Sequential variants of a nanobody against bacterial acetyl-CoA carboxylase

Target, bacterial acetyl-CoA carboxylase (possibly a single domain of it): MATVKASMAGTVWKIVVAEGEQVTAGQDVAILESMKMEIPIAAEEDGVVTKIIANEGDFINVDDDILEIE
Starting nanobody, numbered sequentially along the chain: EVQLVESGGGVVQPGGSLRLSCAASGSTFTIKFAAWYRQAPGKQRELVALIASDGNSGSADSVKGRFTISRVNAKDTVYLQMNSLRPEDTALYYCYMYVRVSLRVRMYWGQGTLVTVSS

Computed backbone of the complex, before any changes:
């Protein structure tokens, strides 16, 4: 199991994957907005999204959990 | 492996200026984002400024117009120019980089450089 974490403090702009979806290492799974910039967040490992922890519109801090993969 | 080395902190009078430097070194890597965070005593760490790989940059409202982040691609070095410093800017300043190494992304932090603004 791997956890995808926020790279920057900001607002969750989009979660671009769904629970049950297969992802590959390097694939963007979320986009944050910080200082009016879109910040793509990528999965580090191949796997299946098992849980989405952060929701669109949420404020999030660096290292907060966004979602879990297999 | 990537290592971040920070420098440029020190003691400065209000209204003064400092330039922080953060040099990244290591294996082949691509910096996706670089940033400066700071942490004052008794406060949570806060994002101060960030710069994307395309050169787009931004800063927190509390430092807008006073702090400028910049990047020198040839040296993998990121700077924070701090002007018009105030006592409330006193903090430990951390360099941060969100880096791609092959197909993986990694987060790297420096050890921090102390900035003290006092009269």
């Amino acid at each position: 199991m791997a956890t995808v974490k926020a790279s920057m403090a900001g607002t969750v702009w989009k979660i671009v994957v769904a629970e049950g979806e297969q992802v590959t290492a390097g694939q963007d799974v979320a986009i944050l907005e910080s200082m009016k910039m879109e910040i793509p967040i990528a999965a580090e490992e191949d796997g299946v999204v098992t849980k989405i922890i952060a929701n669109e519109g949420d404020f999030i801090n660096v290292d907060d959990d966004i979602l879990e993969i297999e | 492996e990537v290592q971040l080395v920070e420098s440029g902190g020190g003691v400065v009078q209000p209204g003064g200026s400092l330039r922080l430097s953060c040099a990244a070194s290591g294996s082949t890597f691509t910096i996706k984002f670089a940033a400066w965070y700071r942490q004052a005593p008794g406060k949570q760490r806060e994002l101060v400024a960030l710069i994307a790989s395309d050169g787009n940059s931004g800063s927190a409202d509390s430092v807008k117009g006073r702090f400028t982040i910049s990047r020198v691609n040839a040296k993998d070095t990121v700077y924070l120019q701090m002007n018009s410093l105030r006592p409330e800017d006193t903090a430990l300043y951390y360099c941060y980089m969100y880096v791609r190494v092959s197909l993986r992304v990694r987060m790297y932090w420096g050890q921090g450089t102390l900035v003290t603004v006092s009269s």

The structures and the outcomes below are all computed; no laboratory affinity measurement supports them, so every statement about binding is a prediction.

(1) The first candidate carries the replacement Tyr96His, in CDR3, and is predicted to bind better than the starting design, so it becomes the best design so far. Tyr96 hydrogen-bonds to the backbone of the target's Ser7 and packs against Ser7 and Met8. His96 keeps the hydrogen bond and the Met8 contact but no longer packs on Ser7, and the binder's Leu47 loses its contact with Met8. Histidine is smaller than tyrosine yet still aromatic and polar, which may be why the main interactions survive. The contacts do not explain the gain itself.

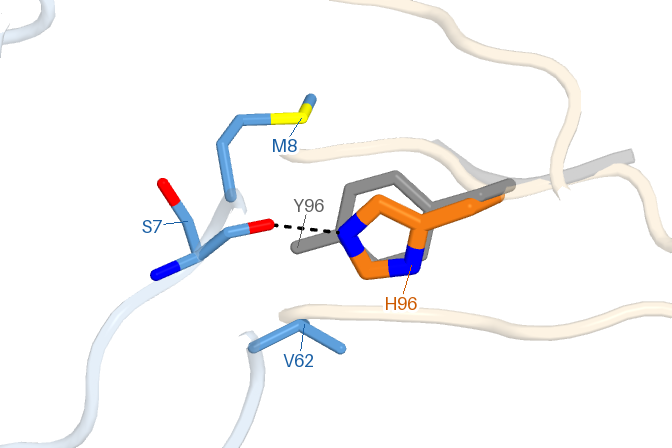
Close-up of Tyr96His, with the old side chain in gray, the new one in orange and the target's Ser7, Met8 and Val62 in blue. Dashes in these pictures mark polar contacts in a single prediction; the description keeps to bonds found in a majority of the models.

(2) Ala35Trp, in CDR1, is the next replacement, and this candidate ranks lower than the best design so far, which stays unchanged. Ala35 is a small side chain resting against the target's Met8. For Trp35 the model offers no reliable placement, so its new contacts cannot be read. A plausible reason is size: tryptophan is far larger than alanine, and a position that holds a methyl group against Met8 may have no room for it.

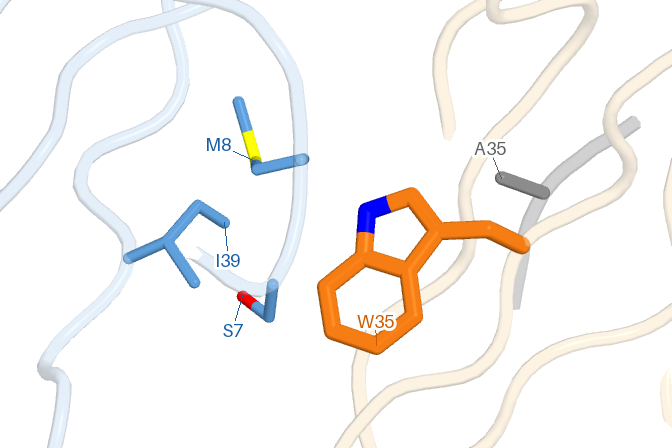
Close-up of Ala35Trp with the target's Ser7, Met8 and Ile39.

(3) With Lys32Leu, also in CDR1, the candidate scores about level with the best design so far and is not carried forward. Lys32 makes only slight contact with the target's Pro40, and Leu32 makes no lasting contact with the target at all. Exchanging a charged side chain for a greasy one appears to matter little here, probably because the position sits at the margin of the interface and has little to lose.

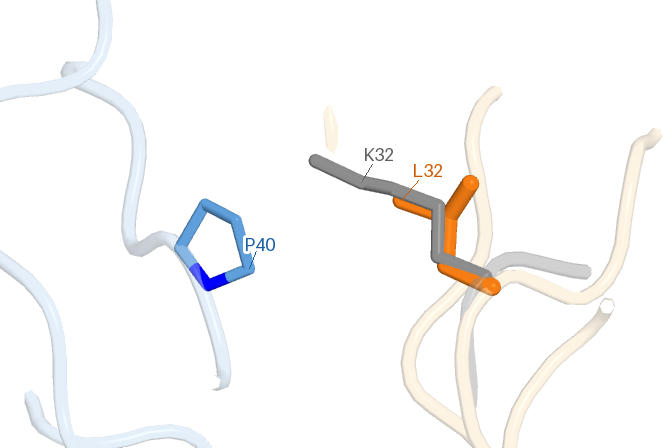
Close-up of Lys32Leu with the target's Pro40.

(4) Gly58Ile places a branched side chain in CDR2, and the candidate is predicted to bind far worse than the best design so far, which is retained. Gly58, with no side chain beyond a hydrogen, lightly meets the target's Met35 and Met37. Ile58 cannot be placed reliably by the model. The neighboring methionines might seem to invite a hydrophobic residue, but the added bulk may crowd a spot where glycine fits closely.

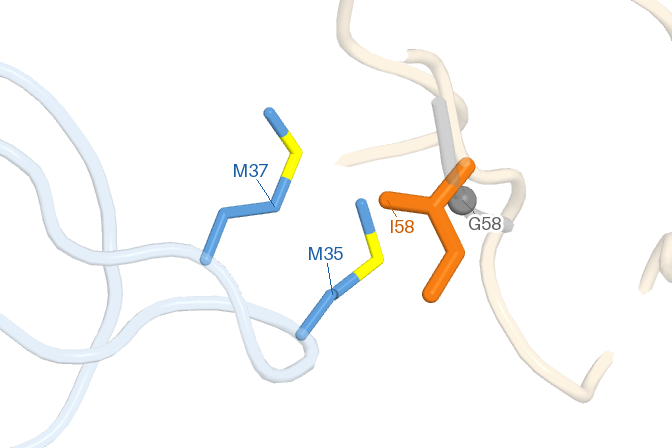
Close-up of Gly58Ile with the target's Met35 and Met37.

(5) Two neighboring CDR3 replacements, Val105Ile and Arg106Leu, come together in a candidate that ranks below the best design so far and is set aside. In that best design Val105 packs against the target's Ala42, while Arg106 has a marginal contact with Glu44. Neither new side chain has a dependable modelled position. Losing a positive charge near the acidic Glu44 may contribute, but the two changes are not separated, so neither can be blamed alone.

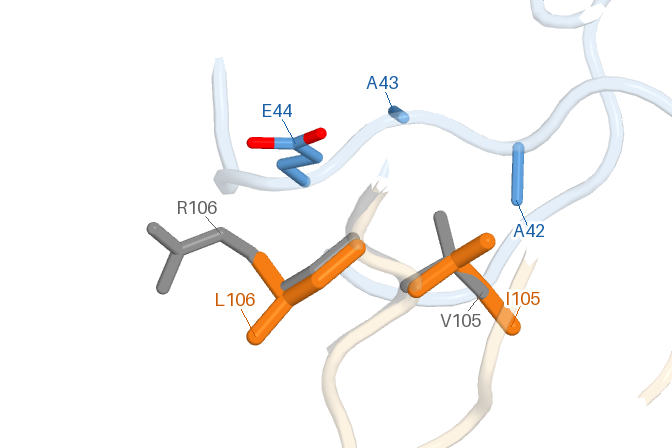
Close-up of Val105Ile and Arg106Leu with the target's Ala42, Ala43 and Glu44.

(6) Met107Arg, in CDR3, is predicted to improve binding, and the candidate becomes the best design so far. Met107 packs only on the target's Ser7. Arg107 keeps that contact, adds packing on Lys5, and forms salt bridges with Glu44 and Asp63. Elsewhere, His96 gains a contact with Val62 and Trp109 a hydrogen bond to Asp63, while Asn56 loses its packing on Met37. The likely reason is charge: a positive side chain suits a spot flanked by two acids better than a neutral one.

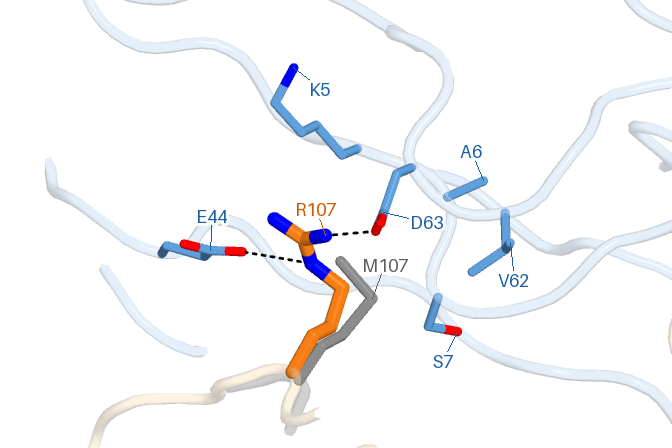
Close-up of Met107Arg with the target's Lys5, Ala6, Ser7, Glu44, Val62 and Asp63.

(7) This candidate pairs Phe33His in CDR1 with Leu103Gly in CDR3, and it scores above the best design so far, whose place it takes. Phe33 packs on the target's Met8, Ile39 and Pro40. His33 keeps Met8 and Ile39, gives up Pro40, and both packs on and hydrogen-bonds to Ser7. At position 103 a slight contact with Ala25 and Gly26 shrinks to Ala25 alone. Leu47 packs on Met8 again, Val105 packs on Glu44, and Arg106 forms a salt bridge with Glu45. Histidine's polarity, which phenylalanine lacks, may help beside Ser7, though the pair is untested apart.

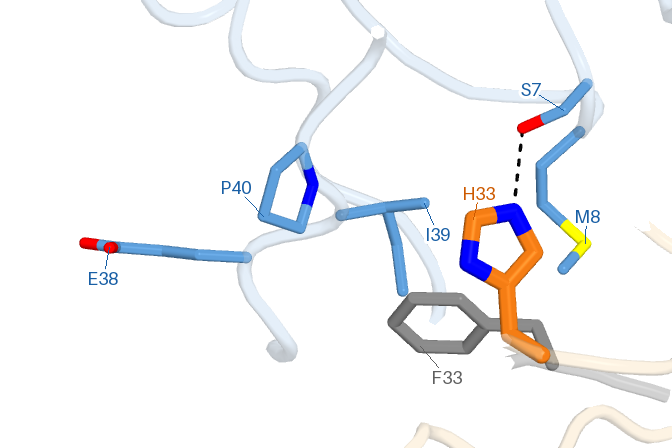
Close-up of Phe33His with the target's Ser7, Met8, Glu38, Ile39 and Pro40.

(8) Ala34Ser in CDR1, Asn56Arg in CDR2 and Val105Pro in CDR3 arrive together, and the candidate is predicted to bind better than the best design so far, which it replaces. Ser34 touches the target's Met8 as faintly as Ala34 does. Arg56 packs on Met37, where Asn56 has only a slight contact. Pro105 keeps the packing on Ala42 and Glu44 and adds Ala43. Arg100 gains a hydrogen bond to the backbone of Gly26, while Arg106 loses its salt bridge with Glu45. The wider packing may outweigh that loss, but the share of each replacement is unknown.

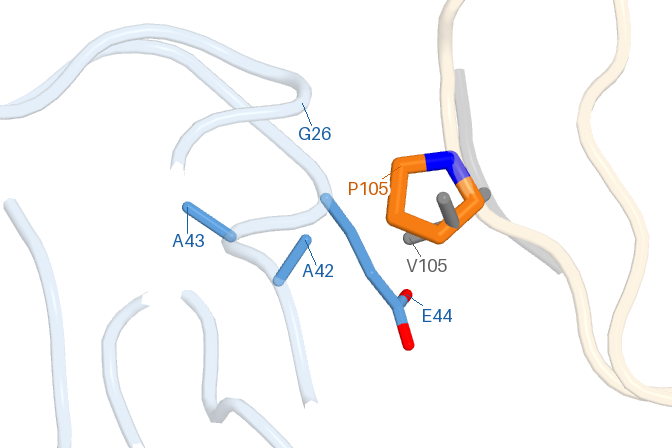
Close-up of Val105Pro with the target's Gly26, Ala42, Ala43 and Glu44.

(9) Gly58Glu in CDR2 joins Arg104Met and Arg107Asp in CDR3, and the candidate ranks far lower than the best design so far, which stands. Glu58 packs on the target's Met35 and Met37, and Arg100 gains a salt bridge with Asp28. Against this, Met104 keeps its packing on Ala25 but loses arginine's hydrogen bond to the backbone of Glu44. Asp107 loses the packing on Lys5 and Ser7 and both salt bridges, and its negative charge now lies near Glu44. Repulsion between like charges is a likely contributor, although three changes are mixed here.

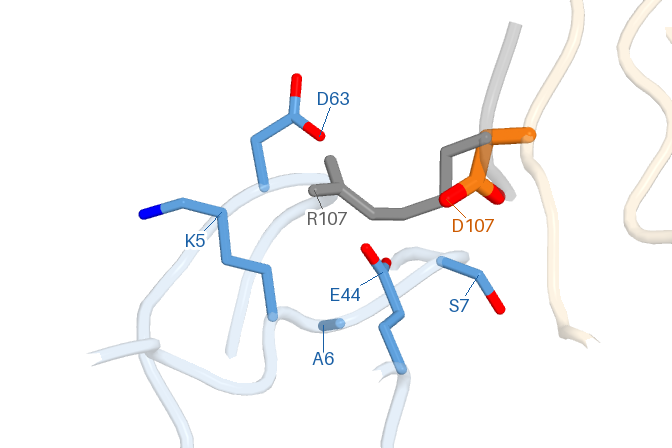
Close-up of Arg107Asp with the target's Lys5, Ala6, Ser7, Glu44 and Asp63.

(10) His33Leu in CDR1 and Arg107Glu in CDR3 make up a candidate that is predicted to bind far worse than the best design so far, and neither is kept. Leu33 still packs on the target's Met8 and Ile39 but loses both the packing on Ser7 and the hydrogen bond to it. Glu107 gives up the contacts with Lys5 and Ser7 and the salt bridges to Glu44 and Asp63, and sits close to Asp63 with the same charge. Ala35 and Leu47 lose Met8, and His96 loses Val62. Charge repulsion is again a reasonable inference, but the effects of the two replacements cannot be divided.

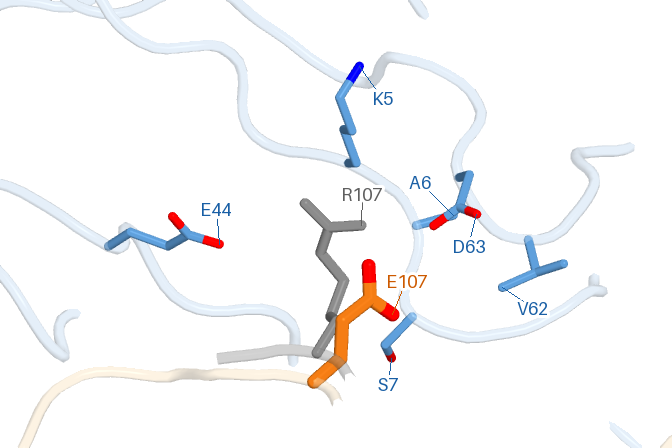
Close-up of Arg107Glu with the target's Lys5, Ala6, Ser7, Glu44, Val62 and Asp63.

(11) Ala52Leu in CDR2 and Ser102Arg in CDR3 give a candidate that scores much the same as the best design so far, which remains in place. Ala52 has a slight contact with the target's Met37, and the larger Leu52 packs on it properly. Residue 102 has no lasting contact with the target as serine or as arginine. One more hydrophobic contact at Met37 brings no visible predicted benefit, perhaps because that methionine is already covered by Leu50 and Arg56.

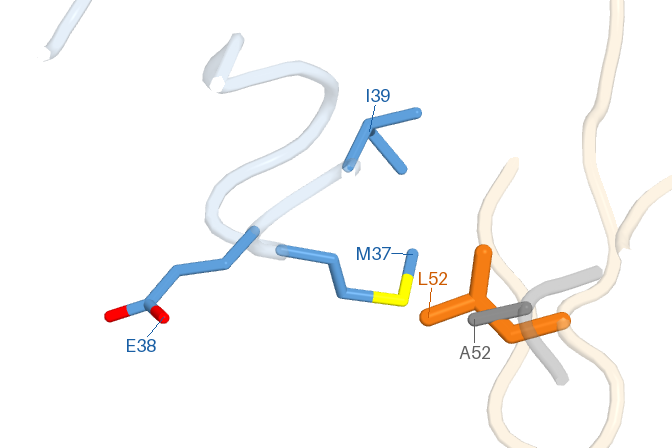
Close-up of Ala52Leu with the target's Met37, Glu38 and Ile39.

(12) Pro105Val and Arg107Gln, both in CDR3, are together predicted to impair binding severely, and the best design so far is unchanged. Val105 keeps the target's Ala42 and Glu44 but loses Ala43. Gln107 still packs on Ser7 and hydrogen-bonds to the backbone of Lys5 and Ala6, yet both salt bridges are gone. His96, Arg100 and Arg104 also lose contacts, with Ser7, Gly26 and Ala25 respectively. Glutamine is polar but uncharged, so it probably cannot replace arginine's attraction to Glu44 and Asp63; the part played by Val105 is unresolved.

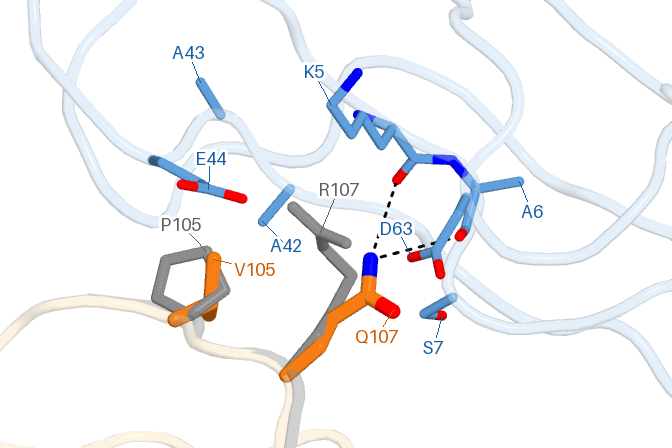
Close-up of Arg107Gln and Pro105Val with the target's Lys5, Ala6, Ser7, Ala42, Ala43, Glu44 and Asp63.

(13) Tyr98His, in CDR3, is the only replacement in this candidate, which ranks far below the best design so far and is not adopted. Tyr98 packs on the target's Ser7 and hydrogen-bonds to the backbone of Ala42. His98 still packs on Ser7 and hydrogen-bonds to it, but the link to Ala42 disappears. His33 also loses its packing on Ser7, and Leu47 its packing on Ala9. Histidine is smaller than tyrosine, which may explain why it no longer serves both parts of the target.

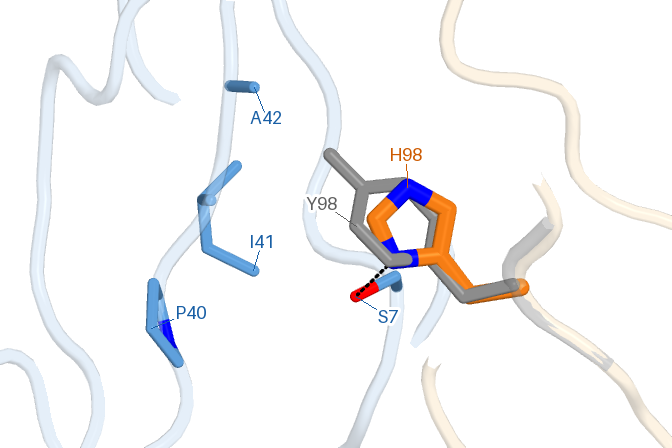
Close-up of Tyr98His with the target's Ser7, Pro40, Ile41 and Ala42.

(14) Ser102Arg, in CDR3, is tried here by itself, and the candidate is predicted to bind about as well as the best design so far, which is kept. Neither Ser102 nor Arg102 makes a lasting contact with the target. The added positive charge therefore has no evident partner, which fits the absence of any clear change.

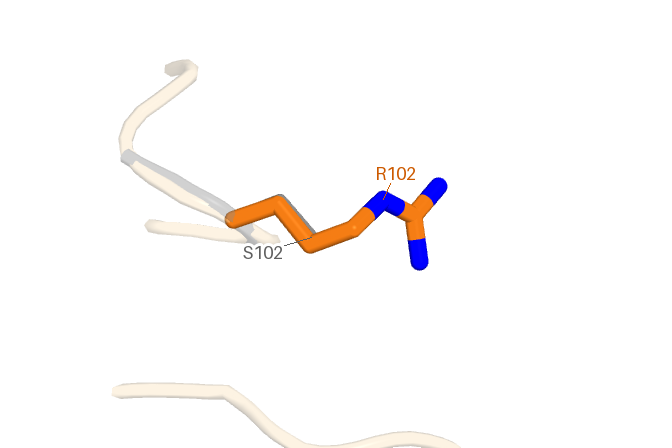
Close-up of Ser102Arg, where no target residue is close enough to be drawn.

(15) His33Tyr in CDR1 is combined with Tyr98Gln and Arg107Met in CDR3, and the candidate scores far below the best design so far, which stays. Tyr33 packs on the target's Met8, Ile39 and Pro40 and hydrogen-bonds to the backbone of Glu38, but leaves Ser7. Gln98 packs on and hydrogen-bonds to Ser7 while losing Ala42. Met107 retains only Ser7. Arg106 gains a salt bridge with Glu44, and His96 loses its hydrogen bond to the backbone of Ser7. Loss of the charge at 107 probably weighs heavily, though the three changes are not tested separately.

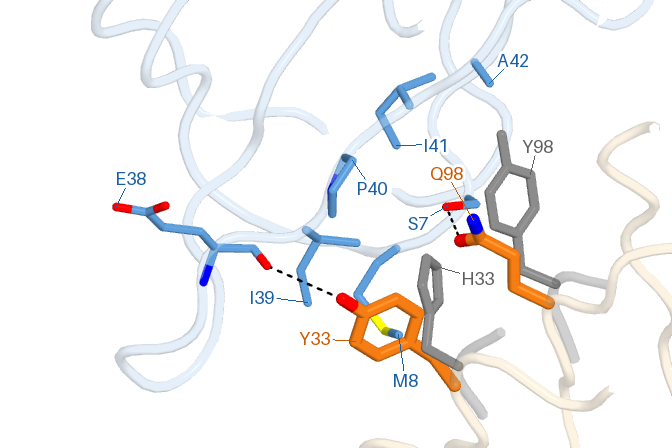
Close-up of His33Tyr and Tyr98Gln with the target's Ser7, Met8, Glu38, Ile39, Pro40, Ile41 and Ala42.

(16) Ala35Ser in CDR1, Ser59Gly in CDR2 and Tyr98Trp in CDR3 form a candidate predicted to bind far worse than the best design so far, so none is carried forward. Ser35 has no lasting contact, where Ala35 packs on the target's Met8, and Leu47 loses Met8 too. Position 59 touches Met35 slightly either way. Trp98 packs on Ser7 and Ala42 but lacks tyrosine's hydrogen bond to the Ala42 backbone. Serine's polarity may suit Met8 poorly, yet the contacts do not show which change matters most.

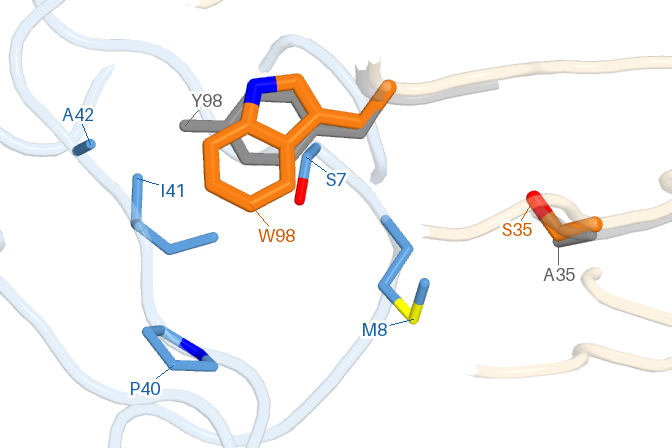
Close-up of Tyr98Trp and Ala35Ser with the target's Ser7, Met8, Pro40, Ile41 and Ala42.

The best design overall is candidate 8, which is predicted to bind far better than the starting nanobody. It combines Phe33His, Ala34Ser, Asn56Arg, Tyr96His, Leu103Gly, Val105Pro and Met107Arg.

Final nanobody: EVQLVESGGGVVQPGGSLRLSCAASGSTFTIKHSAWYRQAPGKQRELVALIASDGRSGSADSVKGRFTISRVNAKDTVYLQMNSLRPEDTALYYCHMYVRVSGRPRRYWGQGTLVTVSS

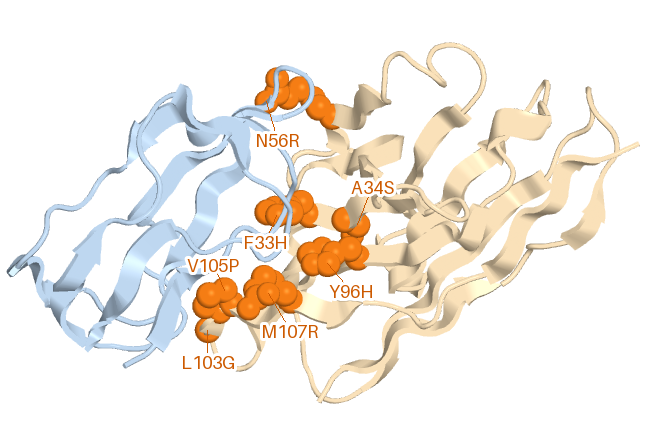
The whole final complex, with the target in pale blue, the binder in pale orange and the side chains that differ from the start as orange spheres.

What this target wants from a binder, as far as the predictions go, is a hydrophobic base with well-placed polar and positive groups around it. Arginine at 107 is the clearest case: it is favored over methionine when changed alone, and it bridges the target's Glu44 and Asp63. Aspartate, glutamate, glutamine and methionine there all appear in much weaker candidates, though always alongside other changes. Acids at this position are best avoided.

Tyrosine at 98 is also favored, since histidine alone costs much, and the glutamine and tryptophan combinations fare no better. Each of the three loses the hydrogen bond to the Ala42 backbone. Histidine at 96 is preferred to tyrosine, for reasons the contacts leave open. Histidine at 33, which reaches Ser7, and proline at 105, which packs along Ala42 to Glu44, look favorable, but both rest on combined changes.

Around the target's Met8, Met35 and Met37, the predictions favor Leu47 and Leu50 with small neighbors: alanine rather than tryptophan at 35, and glycine rather than isoleucine at 58. Positions 32 and 102 appear tolerant, and probably 52 as well, so effort is better spent elsewhere.